A phenylalanine on a surface helix, flanked by acidic residues on one side and by a methionine and a leucine on the other, marks the site addressed here on the PTS system mannose-specific EIIAB component. The binder is a helical miniprotein of 67 residues. All structures and changes in binding come from a model's assessment of each variant's predicted interface, and none is measured.

Target sequence: MIKLLRVDDRLLHGQVAFAWTKNLKINLIVVANDTIAHDEFTKMTLGLAKPQGVNLTIVEVKKATEILNTEKVKKYSTLIIVNNLVDAQRIAESVEEIKSINIGGIKEREGSKRYTNAVTLTDDDIRICRELIEKNIEVEARQMPVDKKQLIKDLIK

Starting binder sequence: QPLSPEEEAELARLREEAFNLLRRRYPGVNPDQIRAFVNRMTPEVARMFIRAVRAGRPTELLPAIFQ

In the starting model, binder F37, R40 and M41 gather around that phenylalanine, target F41, and R40 also forms a salt bridge with target D39. Each step makes replacements in the incumbent, the best design so far.

Step 1 is F49L/E60Q. Binder F49, in helix 3, grazes target M44 and L48, while loop residue E60 has no stable contact. The pair is computed to be unfavorable, and the variant cannot be placed reliably on the target. Leucine may fill the space less well than the ring, but the lost charge could also contribute.

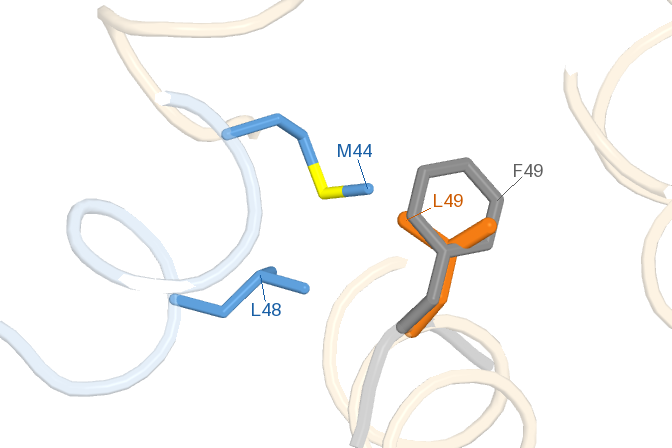
Binder F49L beside target M44 and L48, with the old side chain in gray, the new one in orange and target residues in blue. Dashes in these pictures mark polar contacts in a single prediction; the text follows the consensus of the predictions, so the two can differ.

Step 2, M48F/R57D, alters a helix 3 methionine that rests on target L48 and a loop arginine that lies against target Q52. The calculation disfavors it and finds no dependable binding mode. A rigid ring in place of a flexible chain, or the shorter and oppositely charged aspartate, could each be responsible.

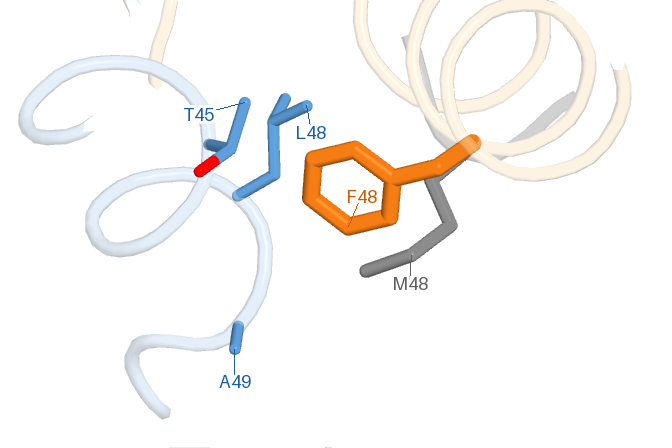
Binder M48F, overlaid on the earlier pose, with target T45, L48 and A49.

In step 3, V45K/L61Y replaces the helix 3 valine touching target T45 and the helix 4 leucine touching target K43. The combination is predicted to be damaging, and the binder's position becomes uncertain. A charge at a packed position and a bulkier side chain on helix 4 are both plausible causes.

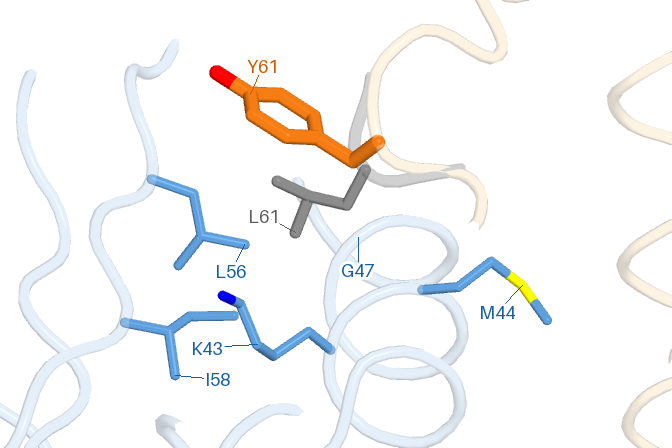
Binder L61Y, overlaid on the earlier pose, among target K43, M44, G47, L56 and I58.

Step 4 makes the single replacement M48L, at the binder's contact with target L48. It is computed to be unfavorable, with no well-defined complex. Because leucine is similarly hydrophobic, the result suggests that the reach or flexibility of the unbranched methionine matters, which would also fit the phenylalanine variant in step 2.

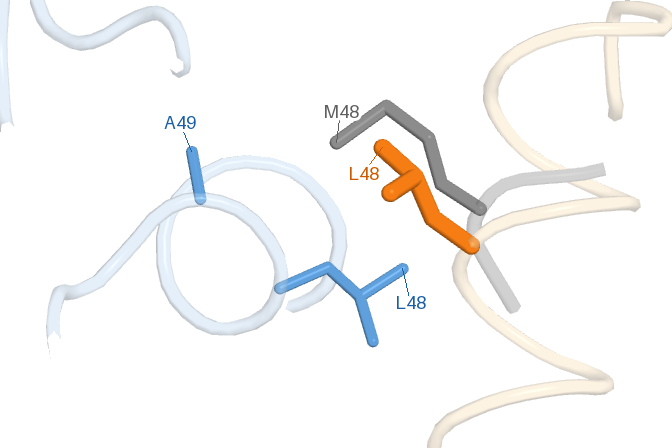
Binder M48L next to target L48 and A49.

Step 5 is R40W/P63Y. Binder R40, in helix 2, pairs with target D39 and leans on target F41, while P63, in helix 4, meets target E40. The variant is disfavored by the calculation and has no reliable placement. Tryptophan cannot form the salt bridge, although that loss cannot be separated from the effect of replacing the proline.

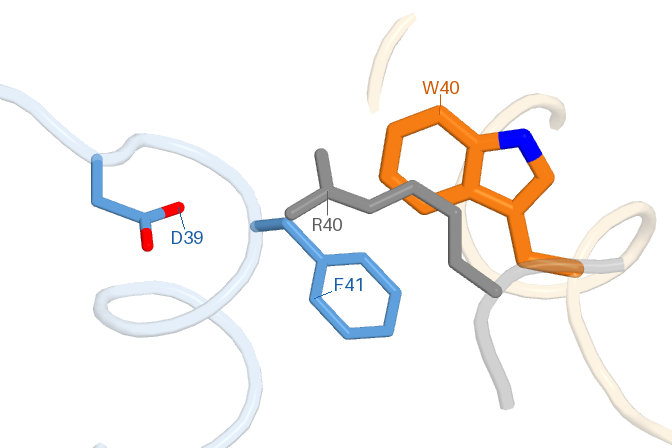
Binder R40W with target D39 and F41.

Step 6, F37Y/T59H, changes the helix 2 ring that covers target F41 and M44, along with a loop threonine in marginal contact with target M44 and L48. It is predicted to be damaging, and the model settles on no clear arrangement. Both replacements bring larger polar side chains to a nonpolar patch, so either may fit poorly.

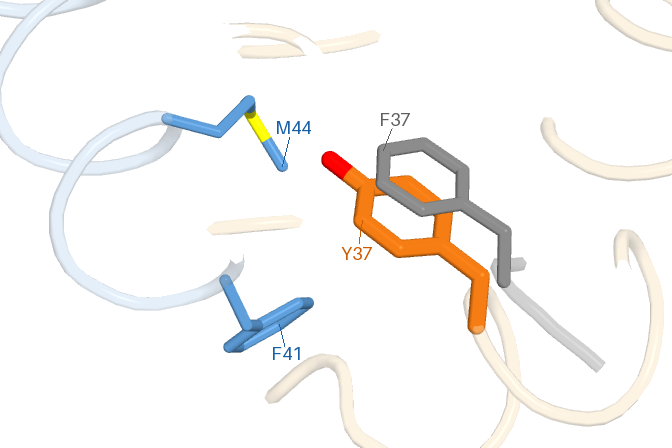
Binder F37Y beside target F41 and M44.

Step 7 introduces R40Y alone, replacing the arginine that engages target D39 and F41. This is computed to be unfavorable and leaves the complex poorly defined. Tyrosine could in principle stack on the target phenylalanine, but an aromatic ring apparently does not substitute for a long side chain ending in a positive charge. The starting design is still the incumbent.

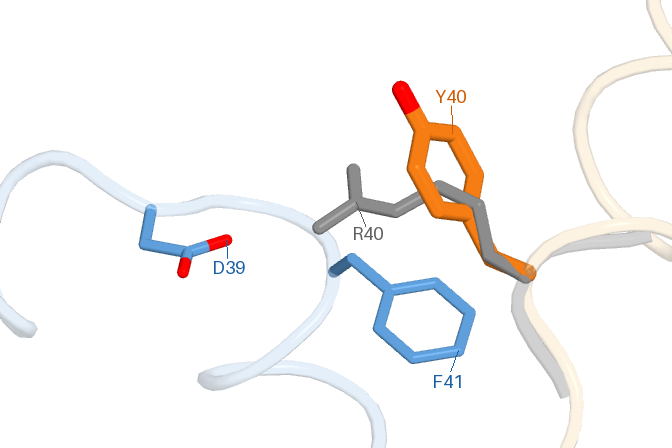
Binder R40Y, overlaid on the earlier pose, with target D39 and F41.

Step 8 is T59P, in the loop before helix 4, where the threonine only brushes target M44 and L48. The replacement is predicted to be advantageous and enters the incumbent. Proline now packs against both target residues. Its nonpolar ring probably suits them better than a hydroxyl-bearing side chain, and its restricted backbone may also steady the loop.

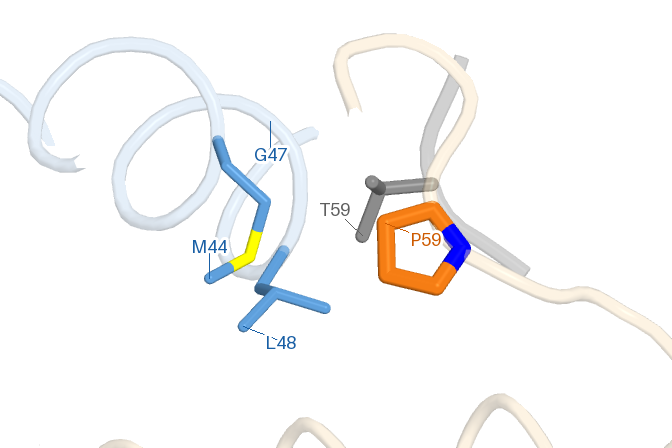
Binder T59P with target M44, G47 and L48.

Step 9, R13A, shortens a helix 1 arginine that has no persistent contact with the target. It is predicted to be tolerated, with essentially no change, and is not carried forward. The alanine likewise makes no contact, consistent with a position away from the interface. Binder F49 settles against target M44, without evident benefit.

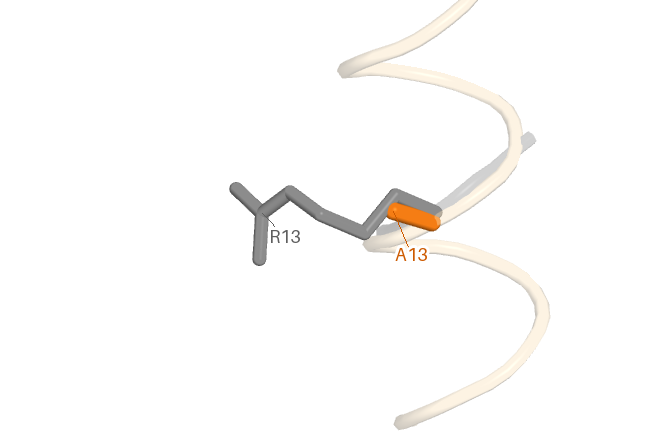
Binder R13A, with no target residue near enough to be drawn.

Step 10 is Q33K/L61Q. Binder Q33, in helix 2, has no stable partner on the target, and L61 lies against target K43. The pair is strongly favored by the calculation, and both replacements join T59P in the incumbent. Binder Q61 touches target M44 as well as K43, whereas K33 makes no steady contact. Binder F49 also closes on target M44, and the contact with target E40 passes from binder P63 to A64 and I65. These shifts suggest that glutamine, whose polar tip may suit the lysine's surroundings, lets helix 4 seat better. However, K33 adds positive charge to a binder facing acidic residues, and neither replacement is tested alone.

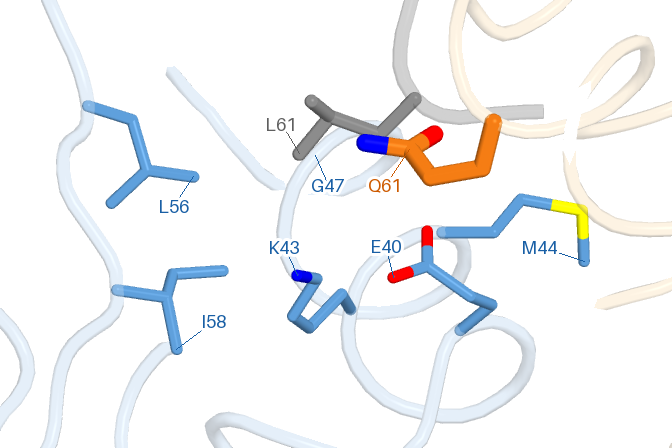
Binder L61Q among target E40, K43, M44, G47, L56 and I58.

In step 11, F37N replaces the binder ring lying across target F41 and M44. The change is computed to be highly unfavorable, and no trustworthy pose emerges. A small polar amide presumably cannot cover the hydrophobic surface that phenylalanine buries.

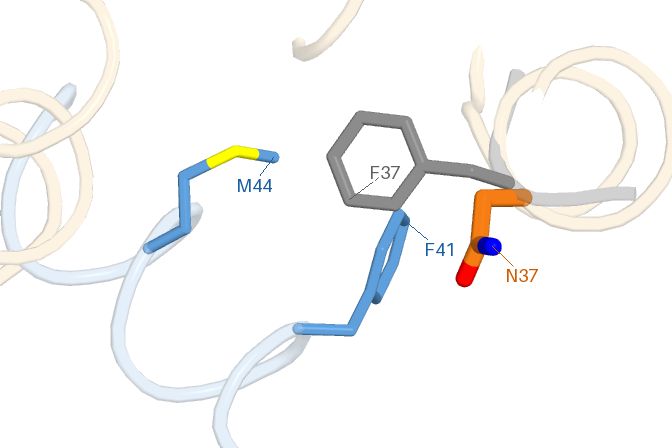
Binder F37N, overlaid on the earlier pose, with target F41 and M44.

Step 12 applies F37Y on its own, at the same contact with target F41 and M44. It is predicted to be severely damaging. Tyrosine still touches both residues, but binder V45, F49 and A64 lose their respective contacts with target T45, M44 and E40. Binder Q61 now reaches target I58, and P63 returns to target E40. Accommodating the hydroxyl seems to shift the interface, which together with step 11 points to a need for a large, fully nonpolar side chain.

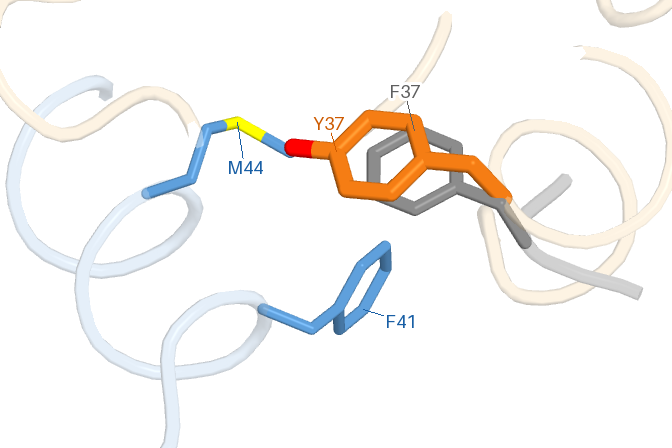
Binder F37Y with target F41 and M44.

Step 13, L62Y, concerns a helix 4 leucine in only light contact with target M44. The calculation strongly disfavors it. Tyrosine finds no steady partner, binder F49 and Q61 both part from target M44, and binder A64 leaves target E40. The leucine may help position its neighbors in a space too tight for an aromatic ring.

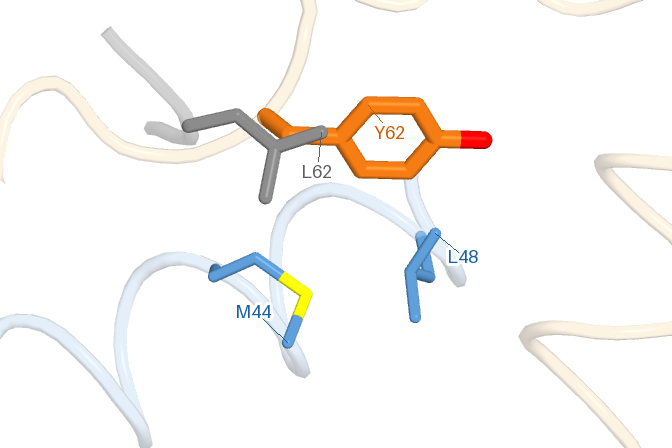
Binder L62Y near target M44 and L48, with the earlier binder overlaid on the new pose.

Step 14 is M41W, in the loop between helices 2 and 3, where the methionine rests on target F41. The replacement is computed to be very unfavorable. The binder adopts a different pose, in which tryptophan has no lasting contact with the target. The rigid indole is probably too large for the space beside the target ring.

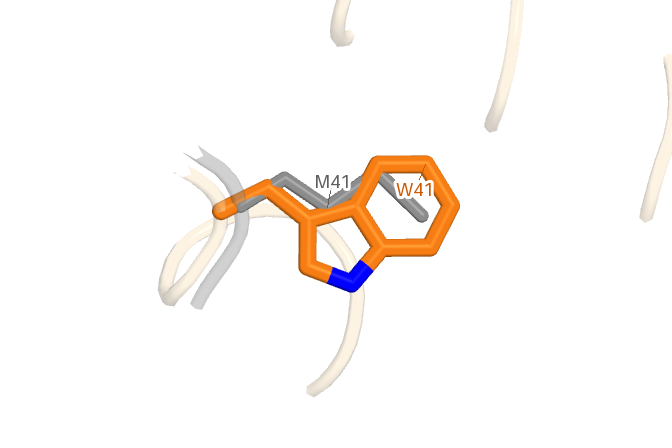
Binder M41W, with the earlier binder overlaid on the new pose and no target residue close enough to show.

Step 15, V45T/A64S, puts hydroxyl groups on two small binder residues, which touch target T45 and E40 respectively. The pair is predicted to be highly damaging. The new threonine keeps the valine's contact, and S64 hydrogen-bonds to target E40, including through the backbone. Binder P63 regains its contact with that glutamate while I65 loses it. These contacts do not readily explain so large a decline. The cost of removing water from either hydroxyl may outweigh the new bonds.

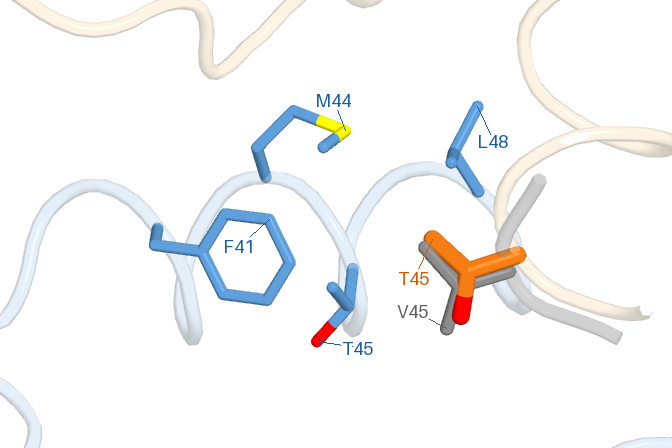
Binder V45T among target F41, M44, T45 and L48.

Step 16 is F37K/M48A, at the binder's contacts with target F41 and M44 and with target L48, respectively. It is heavily disfavored by the calculation, which yields no credible docking. Lysine brings a charge to the hydrophobic patch and alanine removes most of a packing side chain, so both may contribute.

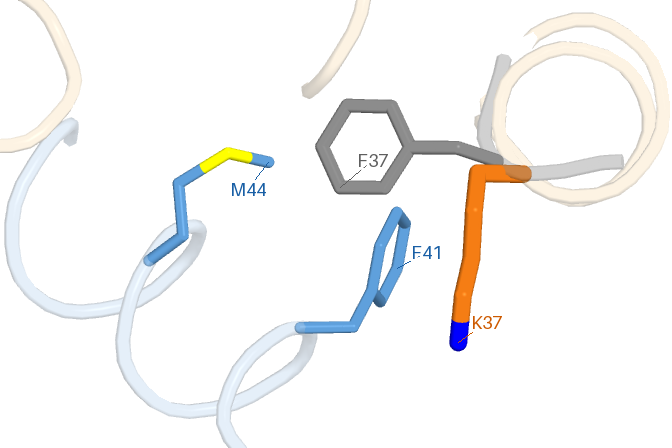
Binder F37K, overlaid on the earlier pose, with target F41 and M44.

In step 17, R40L replaces the arginine that bridges to target D39 and lies along target F41. It is computed to be strongly unfavorable. The binder takes up another pose, and leucine has no stable contact with the target. As with the aromatic replacements here, hydrophobic bulk appears insufficient, and the salt bridge may help fix the binder's orientation.

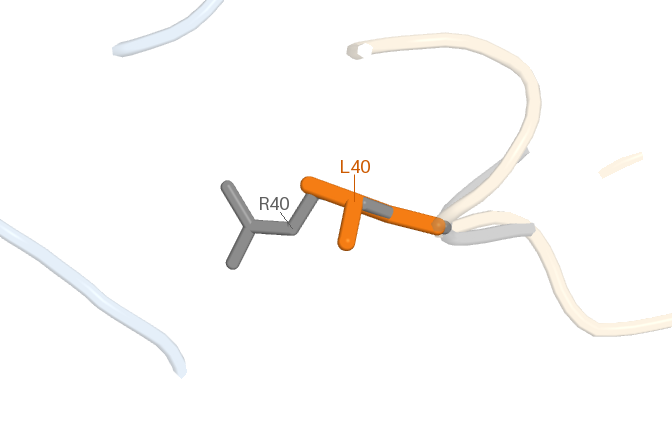
Binder R40L, with the earlier binder overlaid on the new pose and no target residue within drawing range.

The best design overall is the incumbent from step 10, Q33K/T59P/L61Q. It is strongly favored over the starting binder by the calculation, and its interface is predicted with confidence.

Final binder sequence: QPLSPEEEAELARLREEAFNLLRRRYPGVNPDKIRAFVNRMTPEVARMFIRAVRAGRPPEQLPAIFQ

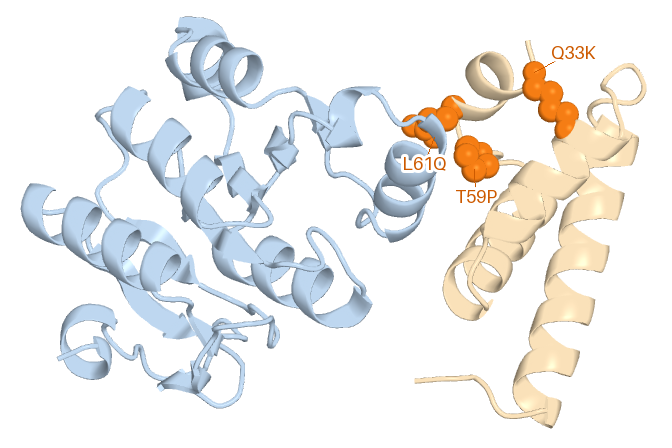
The whole final complex, with the target in pale blue, the binder in pale orange and the side chains of Q33K/T59P/L61Q as orange spheres.

For this target, the predictions favor a close nonpolar fit along the helical face formed by F41, M44, T45 and L48. On the binder, that means phenylalanine at 37 over target F41 and M44, flexible methionines at 41 and 48 against target F41 and L48, and proline at 59 against target M44 and L48. Binder V45 and F49 complete this surface, though both are varied only in pairs, and leucine at 62 appears to support it indirectly.

At the charged edge of the site, the predictions favor arginine at binder position 40 to pair with target D39. They also favor glutamine at 61, in the company of K33, beside target K43 and M44, with binder A64 and I65 resting on target E40. They argue against trading the salt bridge for hydrophobic bulk, placing large rings at binder positions 41 or 62, and adding polarity at 37, where even a single hydroxyl is predicted to weaken binding greatly.